Biochemist: This site on the toxin RelE, from an unclassified Candidatus Omnitrophota bacterium, mixes greasy helix side chains with charged ones beside an exposed strand. How does a nanobody cover the hydrophobic part without burying an unpaired charge?

The target sequence is MYNLEISPSAFKYLEQLTKKHKNVADRIAYSLDRLRTEPLMGKKLMGELKGLRSLRVGDYRVIYCVVARKILIQVIKIGHRREIYT

The starting nanobody is QVQLQESGGGLVQAGESLRLSCAASGGDSGFPSMGWFRQAPGKEREFVASIEWFTGRTYAMDFVKGRFTISRDNSKNTLYLQMNSLKPEDTAVYYCAASRLWTSSFGEEDVDYWGQGTQVTVSS

In silico complex, binder last:
Amino acid sequence: MYNLEISPSAFKYLEQLTKKHKNVADRIAYSLDRLRTEPLMGKKLMGELKGLRSLRVGDYRVIYCVVARKILIQVIKIGHRREIYT
Amino acid sequence: QVQLQESGGGLVQAGESLRLSCAASGGDSGFPSMGWFRQAPGKEREFVASIEWFTGRTYAMDFVKGRFTISRDNSKNTLYLQMNSLKPEDTAVYYCAASRLWTSSFGEEDVDYWGQGTQVTVSS
């Protein structure tokens, strides 16, 4: 099982989402929990984002990478699909 | 700068209760894992209990199960430890701890920020 490190900005986004759209935030939290046993579940990203992965949760995306040598997932960003790559 | 501020310690008689609080403030003060450690004189600091912020799942050592309850107040960004049925062996400095690591196993090496500690003294 992998440990999961959440960037401050991703944490803040998820915390604020919990206040505005609790059901969506809960789905994202559940999906993050799943990454700890299924780290490669998200789609590989290409180009400038090579080395990162994107996990889809409804209209939202979780951008993360897997640091296999540390058995660690680093969540870089959480955001709406229309805004996540800007 | 992230700061963790404990409160609620003190001197009590065996069998009594205390509630410890830890307020997180400054910087990016949200953490996916928070918990309590304690250190008795002459002993190593030991894990007491922790909580996963987003799921609310809690973990506690067997020596405190049934007596201590860890909880959180999301609106106040505050962590609590309710300590019931206190015993003299619970006498220690209690430290609030926070980690950016979301883990089911919260060890001392995983702690990113420590509070200054609050003294709990339980007299017989």
């Amino acid at each position: 099982m992998y440990n999961l490190e959440i960037s401050p900005s991703a944490f803040k986004y998820l915390e604020q989402l919990t206040k505005k759209h609790k059901n969506v935030a809960d789905r994202i939290a559940y999906s993050l929990d799943r990454l700890r046993t299924e780290p490669l579940m998200g789609k590989k990203l290409m180009g400038e984002l090579k080395g990162l992965r994107s996990l889809r949760v409804g209209d939202y995306r979780v951008i993360y990478c897997v640091v296999a040598r540390k058995i660690l997932i680093q969540v870089i960003k959480i955001g709406h699909r229309r805004e996540i790559y800007t | 700068q992230v700061q963790l501020q404990e409160s609620g310690g003190g001197l009590v008689q065996a069998g009594e209760s205390l509630r410890l609080s830890c307020a997180a403030s400054g910087g990016d003060s949200g953490f996916p894992s928070m918990g309590w450690f304690r250190q008795a004189p002459g002993k190593e600091r030991e894990f007491v209990a922790s909580i996963e912020w987003f799921t609310g799942r809690t973990y506690a050592m067997d020596f405190v199960k049934g007596r201590f309850t860890i909880s959180r107040d999301n609106s106040k960004n505050t962590l609590y430890l309710q300590m019931n049925s206190l015993k003299p062996e619970d006498t220690a400095v209690y430290y609030c701890a926070a980690s950016r690591l979301w883990t089911s196993s919260f060890g001392e090496e995983d702690v990113d920020y420590w509070g200054q500690g609050t003294q709990v003294t339980v007299s017989s």

Structural biologist: Numbering runs sequentially along each chain, with no antibody scheme. All the structures and outcomes here are computed predictions, untested by experiment.

Biochemist: Take G30N/W102L first. What do the old residues touch?

Structural biologist: Gly30 in CDR1 grazes target Phe11. Trp102 in CDR3 makes a backbone hydrogen bond with target Leu4 and packs against Leu4, Ile6, Ala29 and Leu32. The variant is a large predicted loss, with no reliable binding pose. Leucine may be too small for that patch, but either change could be responsible.

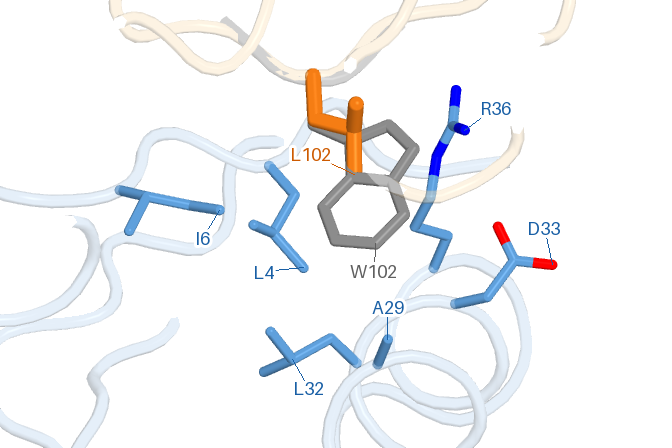
W102L by target Leu4, Ile6, Ala29 and Leu32, with the old side chain gray, the new one orange and target residues blue. In every panel, a dashed line is a polar contact in that particular model; a bond that most other predictions lack is treated as absent in the text.

Biochemist: What about F31M in CDR1?

Structural biologist: Phe31 only brushes target Phe11, and the prediction is essentially unchanged. Methionine brushes it too, so the ring seems to contribute little. We keep the parent sequence, meaning the best design so far.

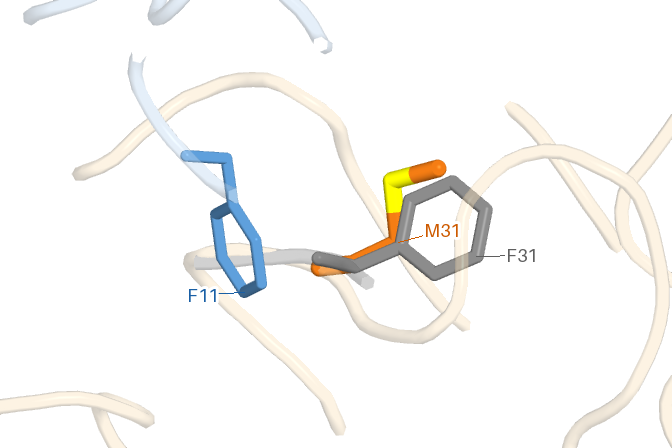
F31M beside target Phe11.

Biochemist: And two tyrosines, D28Y/L101Y?

Structural biologist: Asp28 in CDR1 rests on target Pro8, and Leu101 in CDR3 lies against target Asn3 and Glu5. This is a predicted loss. No dependable pose emerges to show whether either ring is too bulky.

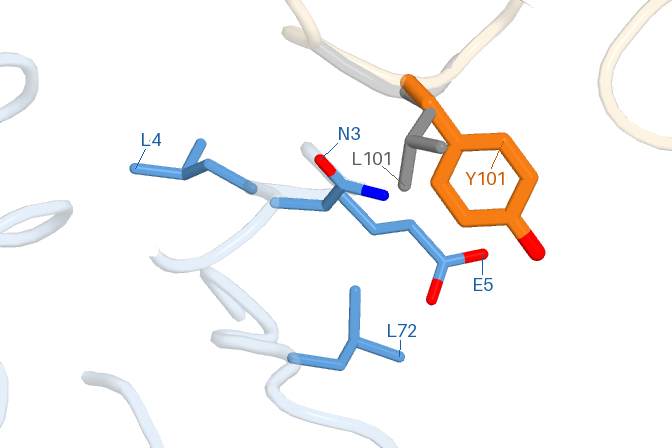
L101Y near target Asn3, Leu4, Glu5 and Leu72.

Biochemist: How does L101I/W102Y fare?

Structural biologist: These neighbors meet the target's first strand, with Trp102 also reaching its Ala29 and Leu32. A loss is predicted, again with an uncertain pose. Keeping an aliphatic and an aromatic side chain is apparently not enough, though either change could be the cause.

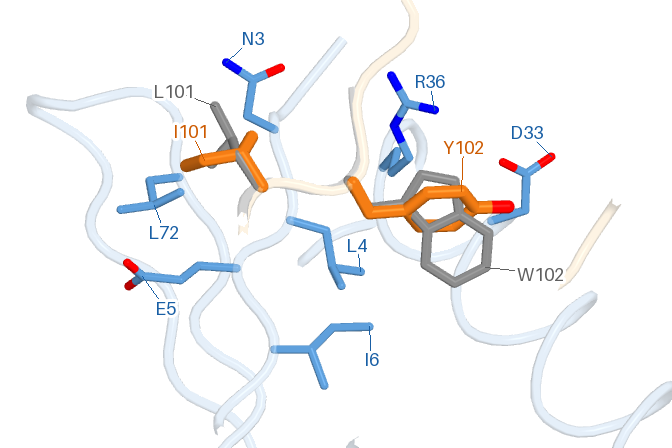
L101I/W102Y with target Asn3, Leu4, Glu5 and Ile6.

Biochemist: Suppose the only change is G30Q.

Structural biologist: Gly30 has just its light touch on target Phe11. Glutamine brings a predicted loss. Yet it packs on target Phe11 and Glu15 and hydrogen-bonds to Glu15, while binder Phe54 gains target Ala29. These added contacts leave the loss unexplained.

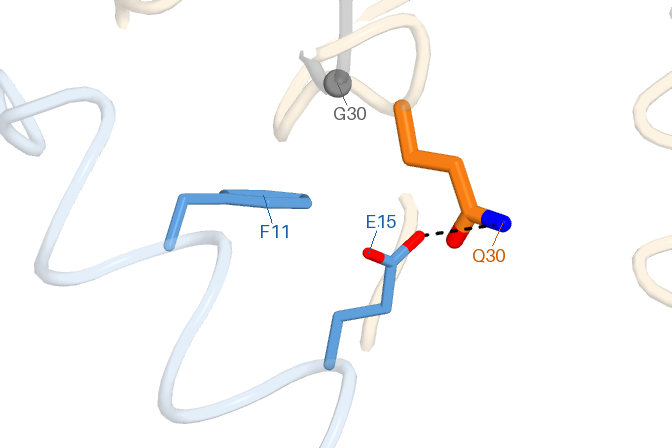
G30Q with target Phe11 and Glu15.

Biochemist: What does P32D do?

Structural biologist: Pro32 in CDR1 sits against target Phe11. The predicted loss is large, and the nanobody has no convincing placement. Stripping water from a carboxylate beside an aromatic ring is probably costly.

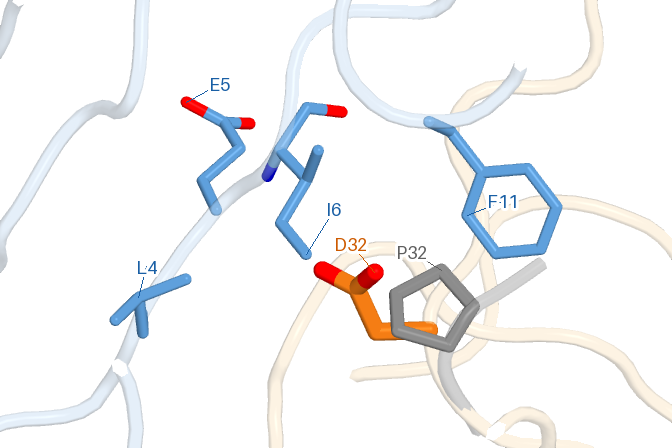
P32D, laid onto the earlier design's pose, near target Leu4, Glu5, Ile6 and Phe11.

Biochemist: And P32L/G107T?

Structural biologist: Pro32 has that Phe11 contact, while Gly107 in CDR3 has no lasting contact with the target. Together they give a predicted gain and become the parent sequence. The binder's Leu32 spans target Glu5, Ile6 and Phe11. Binder Phe54 picks up target Ala29, and binder Asp28 leaves target Pro8. Fuller hydrophobic packing is a plausible reason, although Thr107, still without a steady contact, could help indirectly.

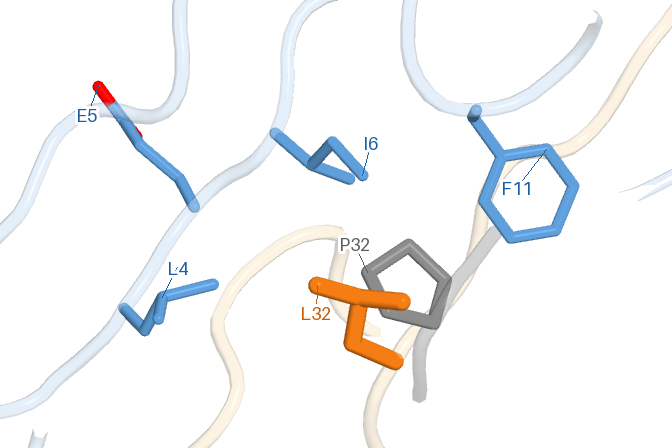
P32L with target Leu4, Glu5, Ile6 and Phe11.

Biochemist: What happens with W102L alone?

Structural biologist: In this parent sequence, Trp102 holds the backbone bond to target Leu4 and packs on Leu4, Leu32, Asp33 and Arg36. Replacing it causes a large predicted loss. Leucine keeps the bond, still touches target Asp33 and Arg36, and adds a backbone hydrogen bond to Arg36, but no longer packs on either target leucine. Other contacts rearrange too. I infer that the broad indole fills hydrophobic space that leucine cannot.

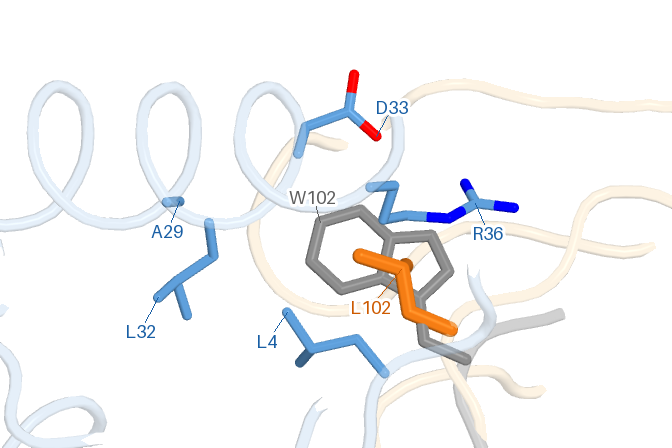
W102L among target Leu4, Ala29, Leu32, Asp33 and Arg36.

Biochemist: Next is F54R/W102D.

Structural biologist: Phe54 in CDR2 covers target Phe11, Leu14 and Ala29, and Trp102 bridges the target's strand and helix. Here the predicted loss is large, with no trustworthy pose. Exchanging both rings for charges probably leaves the greasy surface poorly covered, but I cannot divide the blame.

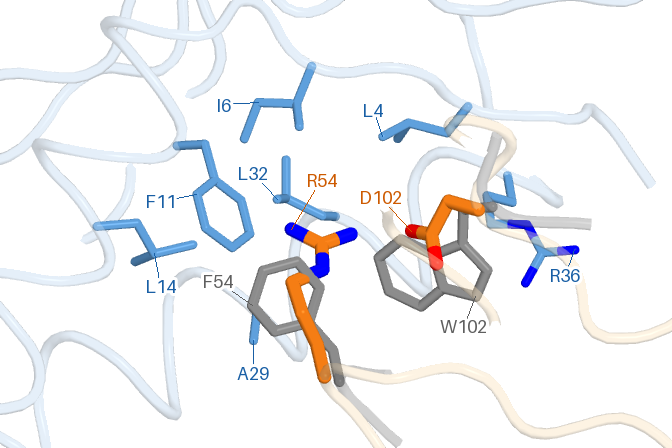
F54R/W102D, laid onto the earlier design's pose, near target Leu4, Phe11, Leu14, Ala29 and Leu32.

Biochemist: What about D110Y in CDR3?

Structural biologist: Asp110 has no consistent partner on the target. The change yields a large predicted gain and joins the parent sequence. Tyr110 hydrogen-bonds to target Asn3, presumably because it reaches farther. One bond seems little for such a gain, so an effect on loop shape may contribute.

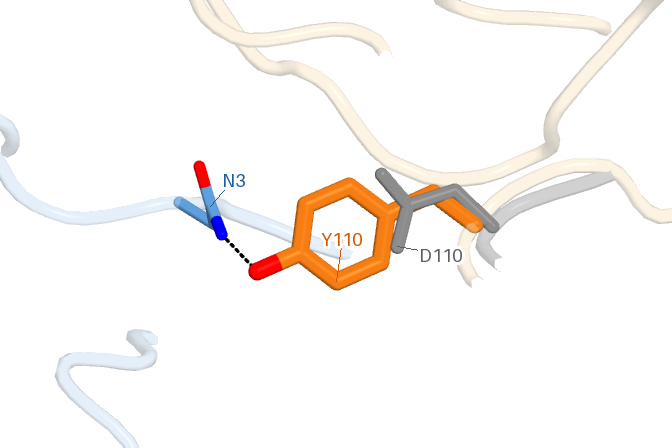
D110Y beside target Asn3.

Biochemist: Then L101V/S104P, also in CDR3?

Structural biologist: Leu101 now skims target Asn3, Leu4, Glu5 and Leu72, and Ser104 skims target Met1 and Arg36. The pair produces a large predicted loss. Val101 packs on target Asn3, while Pro104 lightly touches target Met1, Asn3 and Arg36. Both restrict the backbone, so either might distort the loop.

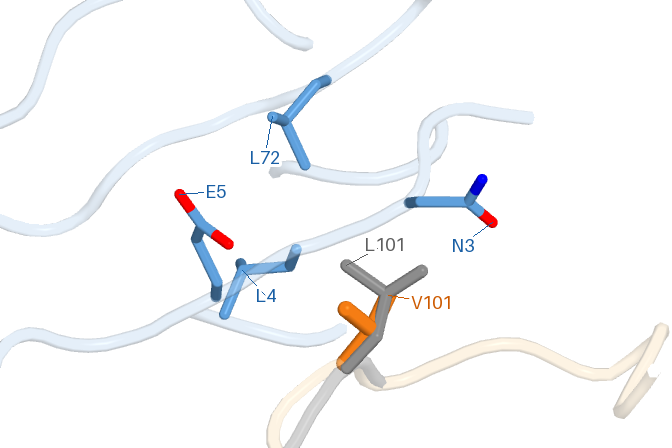
L101V with target Asn3, Leu4, Glu5 and Leu72.

Biochemist: How about E52R/S104A?

Structural biologist: Glu52 in CDR2 forms a salt bridge with target Arg36 but sits near target Asp33, and Ser104 has those faint contacts. A large loss is predicted. Arg52 reverses the arrangement, pairing with Asp33 while facing Arg36, and Ala104 loses steady contact. Binder Thr55 gains packing on the helix as Phe54 leaves target Ala29. The reversal trades one repulsion for another, and the missing serine hydroxyl could also matter.

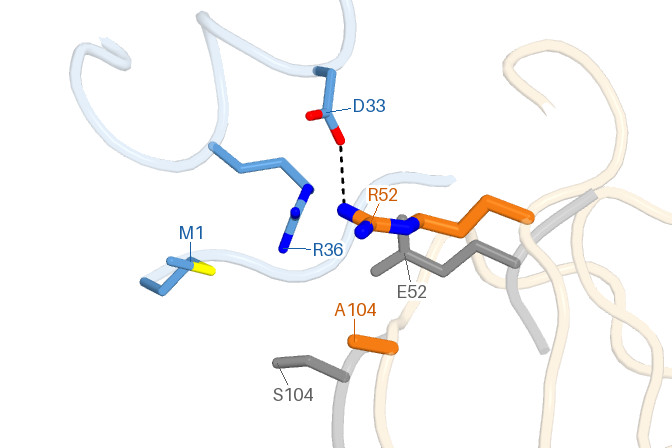
E52R/S104A with target Met1, Asp33 and Arg36.

Biochemist: And S104P by itself?

Structural biologist: Ser104 hardly engages target Met1 and Arg36, yet this too is a large predicted loss, even though proline packs on Met1. Proline is therefore enough to account for the L101V/S104P result. Since the alanine variant also lost, serine may support the loop's shape.

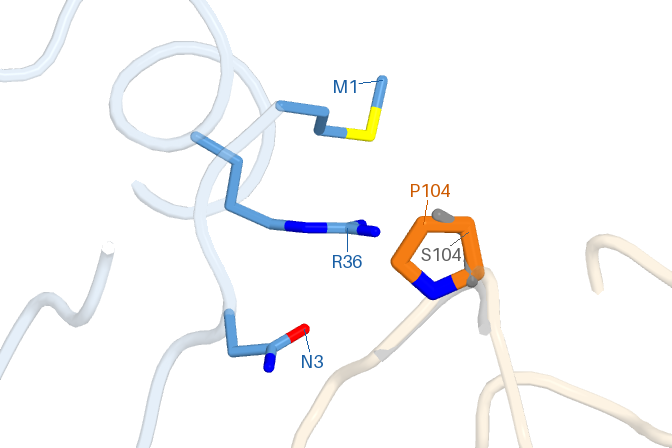
S104P near target Met1, Asn3 and Arg36.

Biochemist: What does L32M do in the binder?

Structural biologist: Its Leu32 packs on target Ile6 and Phe11. Methionine comes out as a large predicted loss. It touches the same residues, so the contacts offer no explanation. Perhaps branched leucine fits more snugly than a flexible chain.

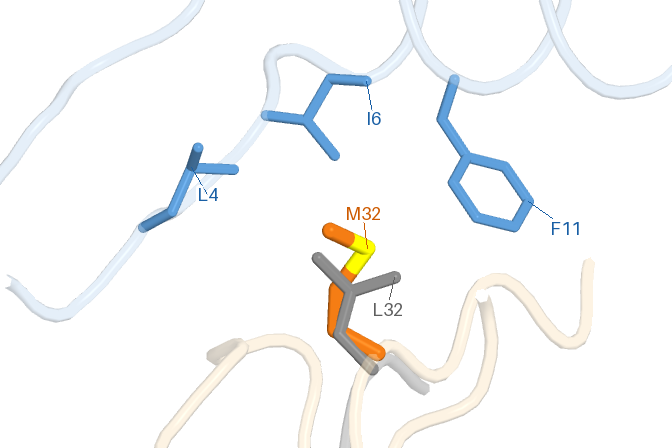
L32M with target Leu4, Ile6 and Phe11.

Biochemist: Now G30R/F54I.

Structural biologist: Gly30 grazes target Phe11, and Phe54 contacts target Ile6, Phe11, Leu14 and Ala29. This variant is a predicted gain and becomes the parent sequence. Arg30 hydrogen-bonds to the backbone of target Ile6 and lies along Ser7, Pro8 and Phe11. Ile54 settles on target Ala29 and Leu32, and binder Trp53 extends to target Leu14 and Glu15. Binder Glu52 loses both its salt bridge and its repulsive neighbor. Arginine's long chain may suit the strand edge while isoleucine makes room for Trp53, but neither change is isolated.

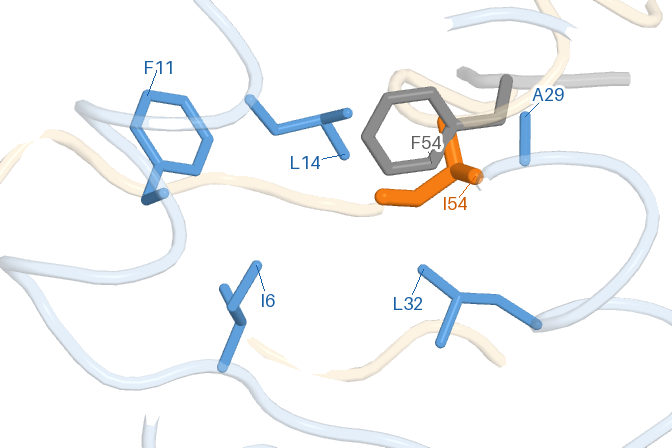
F54I among target Ile6, Phe11, Leu14, Ala29 and Leu32.

Biochemist: What follows from L32R/W53G?

Structural biologist: Binder Leu32 lies on target Leu4, Glu5, Ile6 and Phe11, and Trp53 in CDR2 covers target Phe11, Leu14 and Glu15. The result is a predicted loss, and the pose shifts. Arg32 still touches Phe11 and forms a salt bridge with Glu15, but Gly53 holds nothing. Binder Arg30 abandons the strand edge for target Asp26, near Lys22. The new ion pairs apparently cannot repay the lost packing.

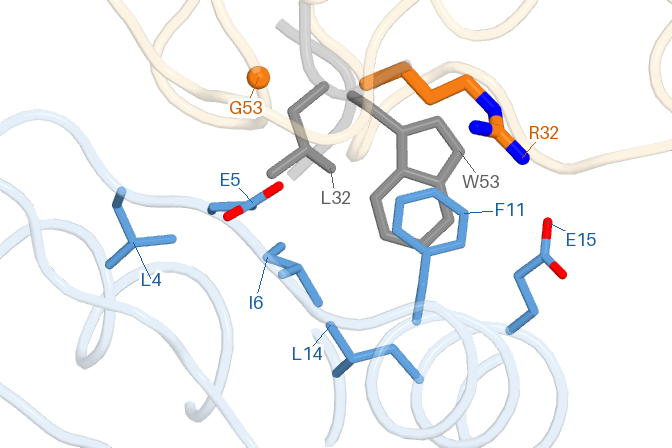
L32R/W53G with target Leu4, Ile6, Phe11, Leu14 and Glu15.

Biochemist: And R57Y/Y110R?

Structural biologist: Arg57 in CDR2 forms a salt bridge with target Asp33, close to target Arg36, while Tyr110 now only brushes target Asn3. A predicted loss follows. Tyr57 makes no stable contact, Arg110 merely brushes Asn3, and binder Glu52 regains target Arg36. Losing the Asp33 bridge may be the cost, but so may losing Tyr110.

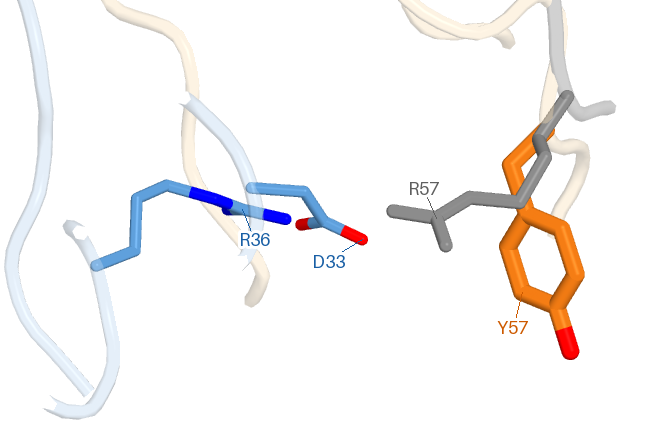
R57Y near target Asp33 and Arg36.

Biochemist: What about I54R?

Structural biologist: Ile54 packs on target Ala29 and Leu32. The prediction stays about level, so the parent sequence stands. Arginine keeps Ala29, hydrogen-bonds to target Thr18 and forms a salt bridge with target Asp26, while binder Leu32 and Trp53 shed some packing. Polar gains seem to offset those losses, suggesting that this position lies where a long side chain can reach polar surroundings.

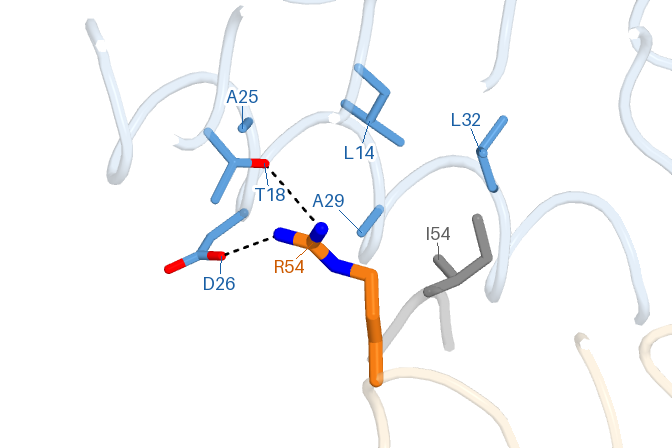
I54R with target Thr18, Asp26, Ala29 and Leu32.

Biochemist: Which design is best overall?

Structural biologist: The one carrying G30R/P32L/F54I/G107T/D110Y, a large predicted gain over the start, with a confidently modelled interface.

Its sequence is QVQLQESGGGLVQAGESLRLSCAASGGDSRFLSMGWFRQAPGKEREFVASIEWITGRTYAMDFVKGRFTISRDNSKNTLYLQMNSLKPEDTAVYYCAASRLWTSSFTEEYVDYWGQGTQVTVSS

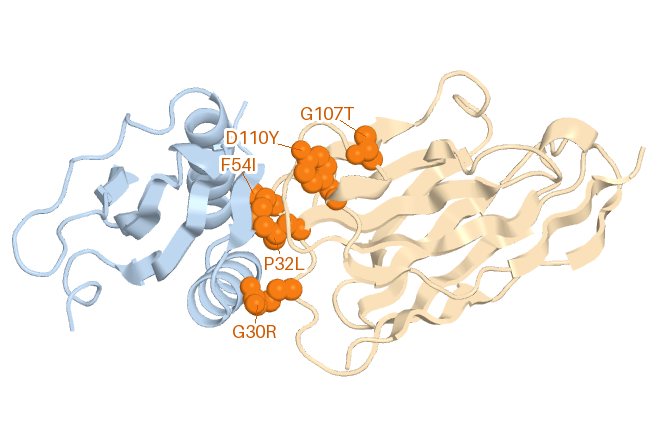
The final complex, with the target pale blue, the binder pale orange and side chains that differ from the start as orange spheres.

Biochemist: So what does this target want from a binder?

Structural biologist: The predictions favor well-fitted hydrophobic cover. Binder Trp102 supplies a broad ring over target Leu4 and Leu32, along with a backbone bond to the strand. Binder Leu32 places a branched chain on target Ile6 and Phe11, and Trp53 covers target Phe11 and Leu14. Position 54 accepts isoleucine or arginine against target Ala29.

Around that core, they favor long or polar side chains with suitable partners: binder Arg30 at the backbone of target Ile6, Arg57 at target Asp33, and Thr103 and Tyr110 by target Asn3. Tyr110's hydrogen bond comes and goes, and the individual worth of Arg30, Trp53, Arg57 and Thr103 is unresolved.

They disfavor shrinking Trp102, putting a charge or methionine at binder position 32, and using glutamine at 30 or proline at 104. Extra hydrogen bonds or salt bridges alone do not ensure a predicted gain, especially when they displace hydrophobic packing.